Nanobody mutations against an AraC/XylS-type protein

A phenylalanine in a proline-rich loop marks this binding site on the target, an HTH araC/xylS-type domain-containing protein from Pseudomonadota. The starting nanobody meets it with both CDR2 and CDR3, while its framework rests on nearby loops and strands. Every structure and binding effect described here is a computer prediction, and none has been measured.

Target sequence: MRATSMHHHARGQLLGTLSGVATVGTAEGRWVVPATSAVWIPPRHGHEFRSHGTVRCWSVYVAEPLCARFPAEPQVLQMSDLLREAVRTAAGGSRHANAPAKRRLDAVILDEILLLPPMPFALPMPGDPRLARIAGAIILRPGERRRMAEWARFGGISPRTLTRLFPAQTGLTFAAWCRSASILKAMELLANGSSVTATAFDLGYETVSGFIAMFKGSLGVTPAAYRRAQTGG

Starting nanobody: EVQLVESGGGLVQAGGSLRLSCAASGFTFSDLAMGWYRQAPGKQRVVVASILTDGIKFYANSVKGRFTISRDNAKNTVYLQMNSLKPEDTAVYYCARIQIIGGRIPFSWGQGTQVTVSS

Here is the predicted structure of the unmutated complex.
Amino acid sequence: MRATSMHHHARGQLLGTLSGVATVGTAEGRWVVPATSAVWIPPRHGHEFRSHGTVRCWSVYVAEPLCARFPAEPQVLQMSDLLREAVRTAAGGSRHANAPAKRRLDAVILDEILLLPPMPFALPMPGDPRLARIAGAIILRPGERRRMAEWARFGGISPRTLTRLFPAQTGLTFAAWCRSASILKAMELLANGSSVTATAFDLGYETVSGFIAMFKGSLGVTPAAYRRAQTGG
Amino acid sequence: EVQLVESGGGLVQAGGSLRLSCAASGFTFSDLAMGWYRQAPGKQRVVVASILTDGIKFYANSVKGRFTISRDNAKNTVYLQMNSLKPEDTAVYYCARIQIIGGRIPFSWGQGTQVTVSS
Repeated sequence: MRATSMHHHARGQLLGTLSGVATVGTAEGRWVVPATSAVWIPPRHGHEFRSHGTVRCWSVYVAEPLCARFPAEPQVLQMSDLLREAVRTAAGGSRHANAPAKRRLDAVILDEILLLPPMPFALPMPGDPRLARIAGAIILRPGERRRMAEWARFGGISPRTLTRLFPAQTGLTFAAWCRSASILKAMELLANGSSVTATAFDLGYETVSGFIAMFKGSLGVTPAAYRRAQTGG
Repeated sequence: EVQLVESGGGLVQAGGSLRLSCAASGFTFSDLAMGWYRQAPGKQRVVVASILTDGIKFYANSVKGRFTISRDNAKNTVYLQMNSLKPEDTAVYYCARIQIIGGRIPFSWGQGTQVTVSS
């Protein structure tokens, strides 16, 4: 399943990916969900899901009485290593076939979800289908460089319309949104072990130093320091 | 030594406005992204808005178009302009420094300022 239509259910849901990028949509808005984050969806809250390319996704459903401590609105949260491995183990199934062991693993998952910090720079998706088409293409290939006019033509709108509507729907200028998409992809690539050099060129930078300046200028840490912290060493 | 002091909260009627301020000290303010978070009674703290060191801003969907985050690096201060306030905006609002270490955000918060929006 590459997409789900808008629906709701009584349980709360934490939705994430093990690989690839997805968009989760609600009536309030839409978010890009890379493997470094997960999205909390409150009980009875309408939502839809769409993958961008090949995605491996997971969901944890939380019984409604336990959801009182969770946010009342959808929230993008930072994924933790503990949660990632616990979810991977739970999906494997055979190791925890007996009920007491399964209950203990489920308890660890629930405890960890309550501790996930909010992701402060979750990338918003526009709602307008023409803008979403542009944004989706950029998410798939963030290193592909096109001029504003070319992106507008791709979406079937004027550059003036793109410049006006993109900030109205996302809170970011189109240029700032594109940079933020690159930052998120850089964080994913570096966390997955890509070199700083390979990441810079995959994102379309002419020089490694230009990429380093952008990354540090936006996040306050160098890509090398970020990568080192992710790989334990 | 790190200090984040929020101010500007209060009681306001729905539709009204407030401007929150956060004075920061004990770190190099211009080197870090800053954020506003809020915590409604009985709920977990959630992000409201953030601003990166280069001025890129992010907003929770529930506040887009109504709230504006800004920073003044000369005064080591981050602001949250809140317009068209709704009762669901009632919460304690916290200023936070956002620091990426190991793919996690270190905890560093102010004491908070109460915002109450009456219907």

Residues are numbered sequentially along each chain, without an antibody numbering scheme. Each step mutates the best design so far and is compared with it.

1. What happens when leucine 52 goes to serine and lysine 57 to threonine? In CDR2, Leu52 rests against target Phe121 and Ser218, while Lys57 only grazes target Gly171 and Leu172. The variant is predicted to bind worse. It has no reliable modelled position on the target. Serine probably covers Phe121 less well than leucine, though either mutation could be responsible.

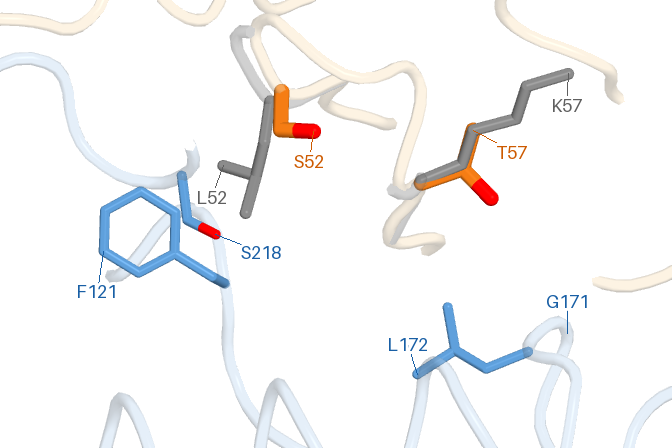
Leucine 52 to serine and lysine 57 to threonine, overlaid on the earlier pose, with old side chains gray, new ones orange, and target Phe121, Leu172 and Ser218 blue. Only one of the repeated predictions is pictured each time, with dashes for its possible hydrogen bonds; the text follows the consensus of the predictions, so the two can differ.

2. How do threonine 53 to glycine and isoleucine 105 to phenylalanine fare? Thr53 in CDR2 hydrogen-bonds to the backbone of target Gly217, and Ile105 in CDR3 touches target Gln78 and Pro120. The pair brings a large predicted gain and becomes the best design so far. Gly53 makes a backbone hydrogen bond with target Ser218, and the binder's Asp31 and Asp54 gain backbone bonds with target Gly220 and Gly217, respectively. Phe105 lies along the target loop from Pro117 to Pro120. Glycine may let the backbones approach closely, and aromatic rings stack well on proline, but their shares of the gain cannot be separated.

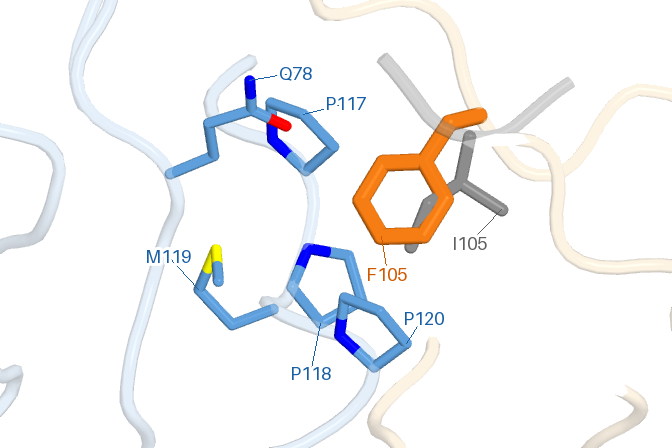
Isoleucine 105 to phenylalanine, beside target Gln78 and Pro117 through Pro120.

3. What comes of aspartate 31 to isoleucine with lysine 57 to threonine? Asp31 in CDR1 bonds through its backbone to target Gly220, and Lys57 brushes target Leu172. This variant comes out far behind in the prediction. Its placement is uncertain, so contacts offer no explanation. Branched isoleucine might disturb the CDR1 backbone, but Thr57, also present in step 1, is equally suspect.

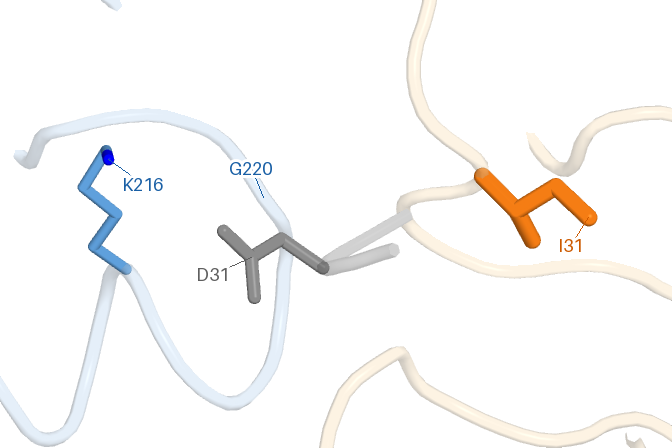
Aspartate 31 to isoleucine, overlaid on the earlier pose near target Lys216 and Gly220.

4. What about aspartate 31 to valine with isoleucine 56 to tyrosine? Asp31 holds the same bond to target Gly220, while Ile56 in CDR2 sits against Ala176 in a target helix. Binding is predicted to be much weaker, and no dependable arrangement emerges. Valine could strain CDR1, or tyrosine could be too bulky beside the helix.

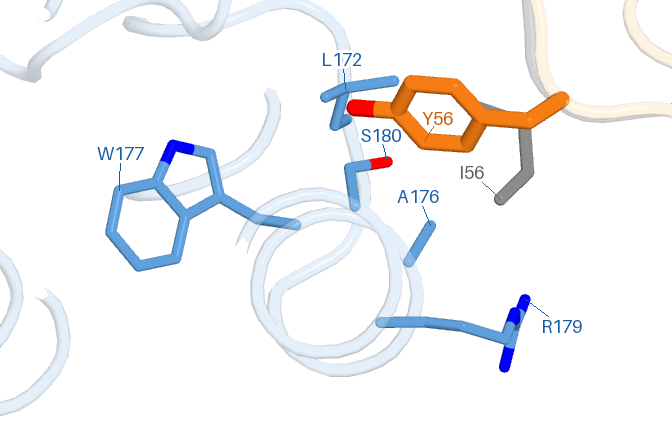
Isoleucine 56 to tyrosine, overlaid on the earlier pose near target Leu172, Ala176 and Arg179.

5. What does glycine 53 to tyrosine do? Gly53 shares a backbone hydrogen bond with target Ser218, near the end of a helix. The mutation is predicted to impair binding severely. Tyr53 only skims target Gly217 and Ser218, the binder's Leu52 leaves Ser218, and its Asp31 loses the bond to Gly220. The ring seems to wedge the two backbones apart.

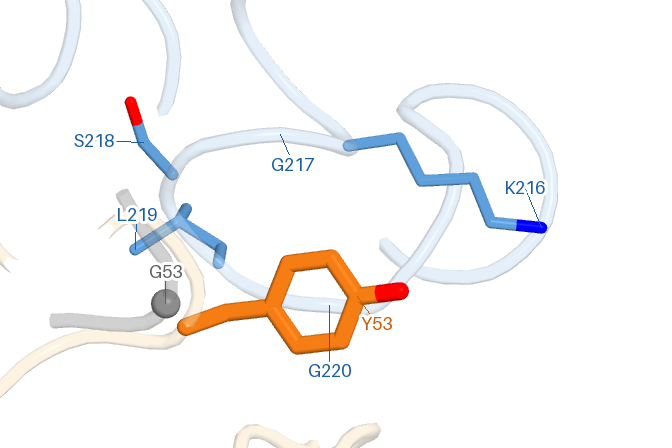
Glycine 53 to tyrosine, beside target Lys216 through Gly220.

6. How does isoleucine 100 to phenylalanine turn out? Ile100 in CDR3 contacts a hydrophobic patch formed by target Pro120, Leu219 and Tyr226. The variant is predicted to bind more tightly, so Phe100 joins Gly53 and Phe105 in the best design so far. The ring keeps those partners and also reaches target Phe121 and Met187, probably filling the hollow more completely. Nearby, the binder's Ile101 gains contact with target Val221, although its Gly102 gives up a hydrogen bond to target Gln230.

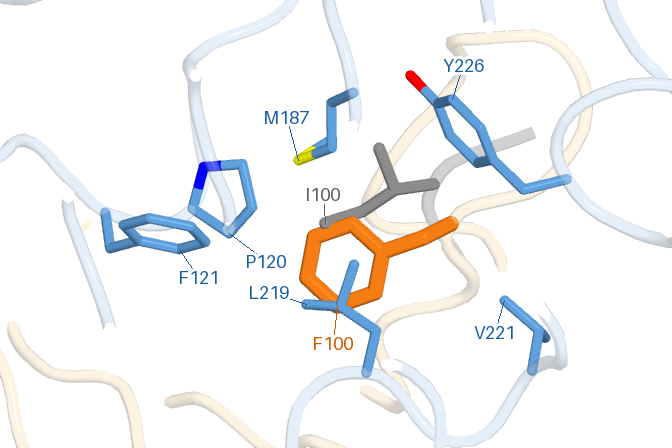
Isoleucine 100 to phenylalanine, among target Pro120, Phe121, Met187, Leu219 and Tyr226.

7. What follows from serine 50 to asparagine with phenylalanine 100 to leucine? Ser50 in CDR2 hydrogen-bonds to the backbone of target Pro120, and Phe100 occupies the hydrophobic patch. The result is a large predicted loss. Asn50 keeps the bond, but Leu100 no longer reaches target Pro120 or Phe121, and the binder's Gly53 loses its bond to Ser218. A new salt bridge from binder Arg104 to target Asp81 does not compensate. Leucine may underfill the patch, or asparagine may displace CDR2.

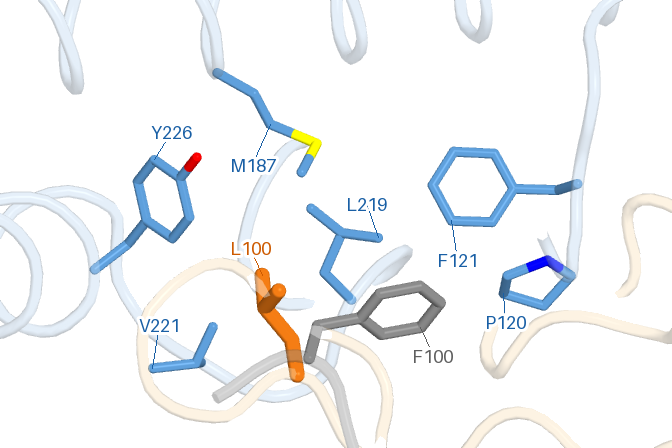
Phenylalanine 100 to leucine, among target Pro120, Phe121, Met187, Val221 and Tyr226.

8. What if serine 50 goes to isoleucine and leucine 52 to phenylalanine? Ser50 bonds to target Pro120, and Leu52 lies against target Phe121 and Ser218. The design is predicted to bind far worse and cannot be placed with confidence. Isoleucine's side chain cannot hydrogen-bond, and two larger residues together may crowd the target loop.

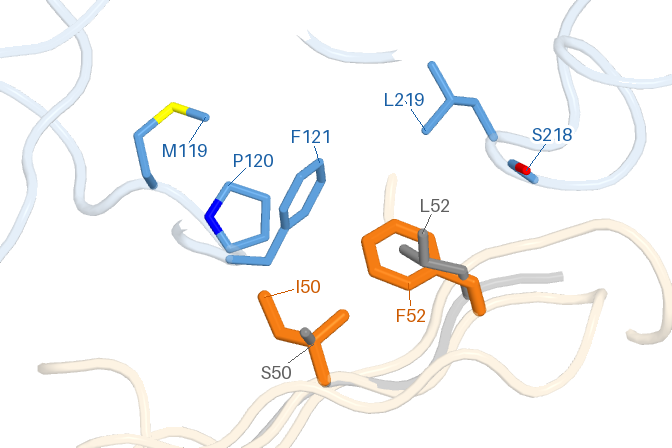
Serine 50 to isoleucine and leucine 52 to phenylalanine, overlaid on the earlier pose near target Pro120, Phe121 and Ser218.

9. How does phenylalanine 105 to arginine fare? In the best design so far, Phe105 touches target Gln78, Met119 and Pro120. Arginine comes out behind in the prediction. It finds no lasting partner, although the binder's Pro106 picks up target Pro117. A flexible, charged side chain probably gains little from this mostly nonpolar surface.

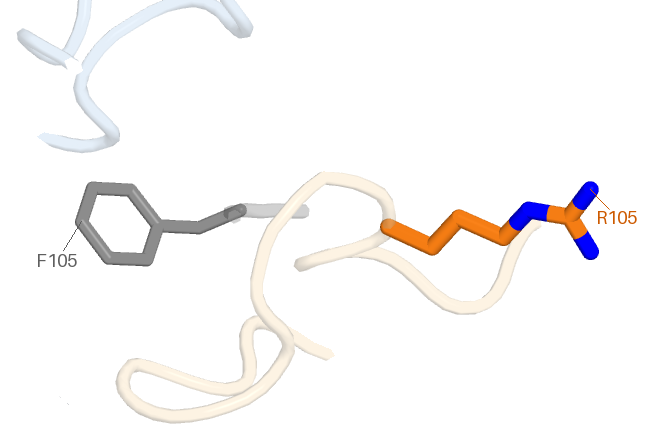
Phenylalanine 105 to arginine, with the earlier binder overlaid on the new pose.

10. What is the effect of phenylalanine 100 to tyrosine? Phe100 contacts target Pro120, Phe121, Met187, Leu219 and Tyr226. The added hydroxyl is predicted to impair binding. Of those partners, Tyr100 retains only Tyr226, and the binder's Ile101 parts from target Val221 and Ala229. Burying a hydroxyl without a hydrogen-bond partner is costly, which may push the ring out of the patch.

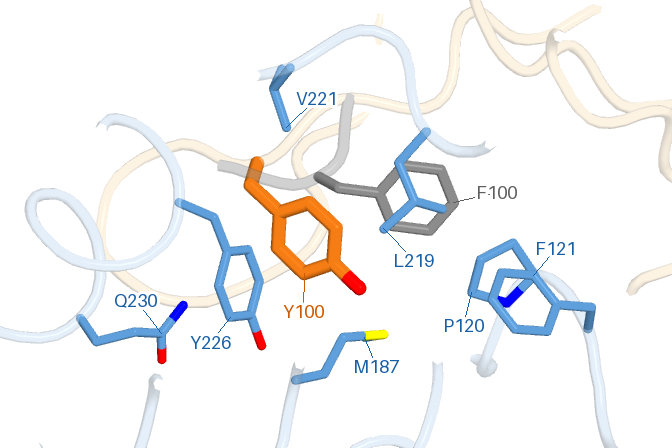
Phenylalanine 100 to tyrosine, near target Phe121, Met187, Leu219 and Tyr226.

11. What happens with glycine 103 to aspartate? Gly103 in CDR3 makes only glancing contact with target Gln78 and Gln230. Predicted binding is essentially unchanged, and glycine is kept. Asp103 is just as loosely engaged, suggesting that this position has room for a side chain but little for aspartate to grip.

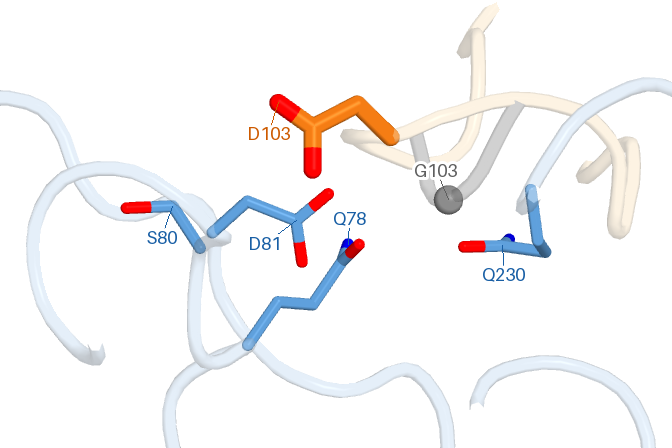
Glycine 103 to aspartate, near target Gln78, Asp81 and Gln230.

12. What do phenylalanine 58 to tyrosine and arginine 104 to glycine do together? Phe58 in CDR2 nestles among target Phe121, Ala122, Pro124 and Leu172, while Arg104 in CDR3 scarcely reaches target Gln78. The variant is predicted to bind much more weakly, with no trustworthy pose. A hydroxyl may be unwelcome in that nonpolar cluster, or another glycine may loosen CDR3.

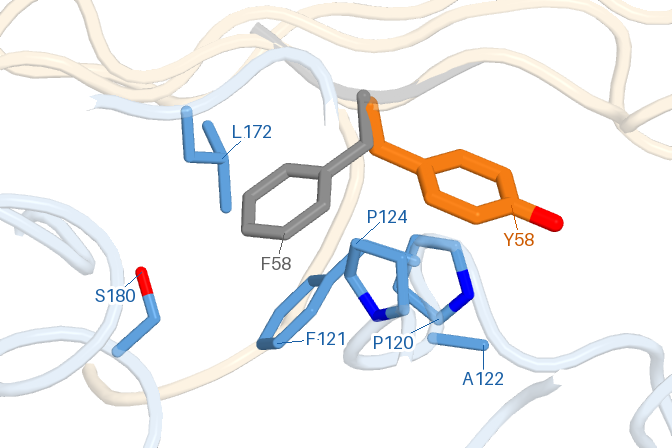
Phenylalanine 58 to tyrosine, overlaid on the earlier pose near target Phe121, Ala122, Pro124 and Leu172.

13. How about leucine 52 to histidine? Leu52 spans target Phe121 and Ser218. The predicted loss is large. His52 keeps only Phe121, and the binder's Phe58 slips off target Ala122 and Pro124. A flat, polar ring appears to fit less well than leucine, consistent with the paired mutations that put serine or phenylalanine here.

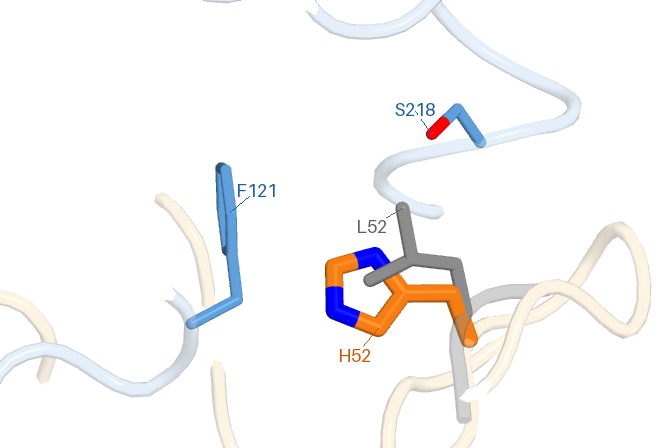
Leucine 52 to histidine, beside target Phe121 and Ser218.

14. What comes of isoleucine 56 to arginine? Ile56 now leans on Ala176 and Arg179 of the target helix. The mutation is predicted to impair binding greatly, and the nanobody's position becomes uncertain. A long, positive side chain would plausibly be both crowded by the helix and repelled by target Arg179.

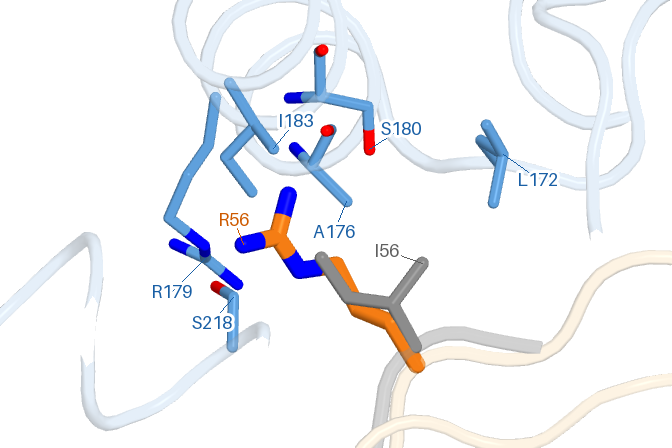
Isoleucine 56 to arginine, overlaid on the earlier pose near target Ala176, Arg179 and Ser180.

15. What if phenylalanine 58 goes to methionine and glycine 102 to asparagine? Phe58 sits among target Phe121, Ala122, Pro124 and Leu172, while Gly102 lightly touches target Ala229 and Gln230. The pair falls far behind in the prediction. Met58 reaches only Phe121, and Asn102 stays peripheral. Losing the broad ring is the likelier cause, though neither mutation is tested alone.

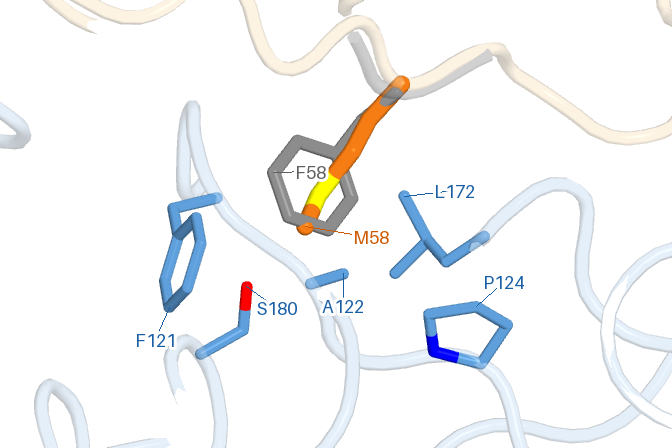
Phenylalanine 58 to methionine, near target Phe121, Ala122, Pro124 and Leu172.

16. How does glycine 53 to aspartate turn out? Gly53 bonds backbone to backbone with target Ser218. Aspartate is predicted to bind far worse, and no clear binding geometry results. Since tyrosine also fares badly here, lack of room seems a better explanation than charge alone.

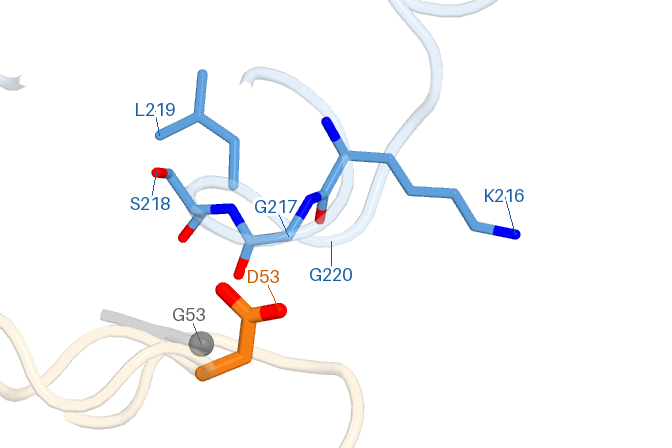
Glycine 53 to aspartate, overlaid on the earlier pose near target Lys216 through Gly220.

17. What does isoleucine 56 to tyrosine do by itself? Ile56 rests on target Ala176 and Arg179. The mutation gives a large predicted loss. Tyr56 lies against target Phe121 and Leu172 instead, while the binder's Phe58 loses target Pro124 and Leu172. Like arginine, tyrosine may be too large for this position, and it appears to compete with Phe58 for space.

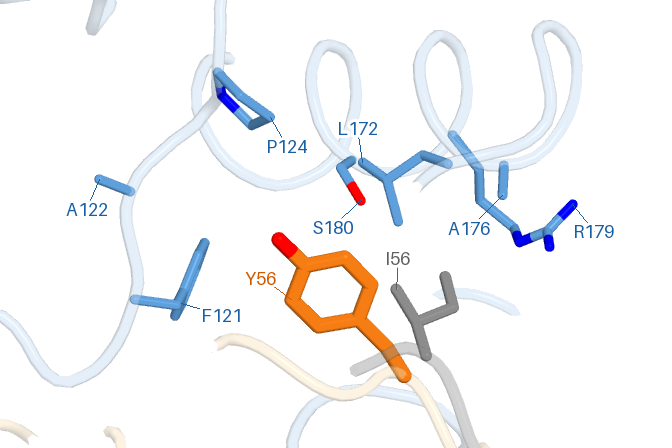
Isoleucine 56 to tyrosine, near target Phe121, Leu172, Ala176 and Arg179.

The best design overall comes from step 6 and carries threonine 53 to glycine, isoleucine 100 to phenylalanine and isoleucine 105 to phenylalanine. It is predicted to bind far better than the starting nanobody, with a confidently modelled interface.

Final nanobody: EVQLVESGGGLVQAGGSLRLSCAASGFTFSDLAMGWYRQAPGKQRVVVASILGDGIKFYANSVKGRFTISRDNAKNTVYLQMNSLKPEDTAVYYCARIQFIGGRFPFSWGQGTQVTVSS

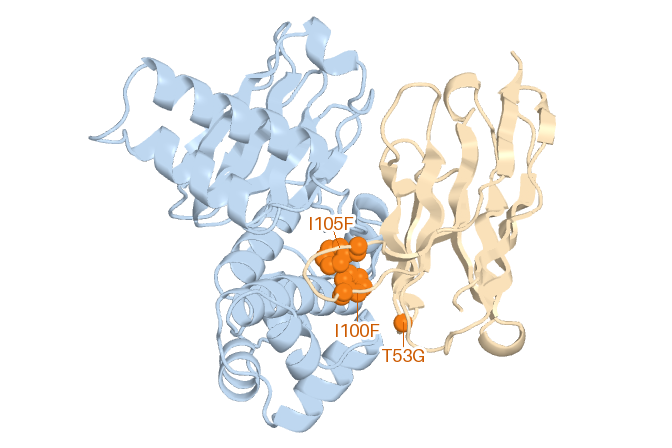
The final complex, with the target pale blue, the binder pale orange and the side chains that differ from the start as orange spheres.

What does this target want from a binder? The predictions favor nonpolar side chains fitted closely around target Pro120 and Phe121. In the binder, that means phenylalanine at 100 for the patch by target Met187 and Leu219, phenylalanines at 58 and 105 along the target loop, leucine at 52, and a compact isoleucine at 56 against the helix. They also favor glycine at 53, where the binder's backbone bonds to the end of a target helix.

The favored design keeps the hydrogen bonds of its Ser50 and Asp54, along with framework contacts such as Gln44 with target Arg69 and Arg38 with target Glu73, though no step tests these individually. The predictions argue against adding a side chain at 53, extra bulk at 56, a polar ring at 52 or 100, and arginine at 105. Replacing Phe58 also looks unfavorable, on the evidence of paired mutations only.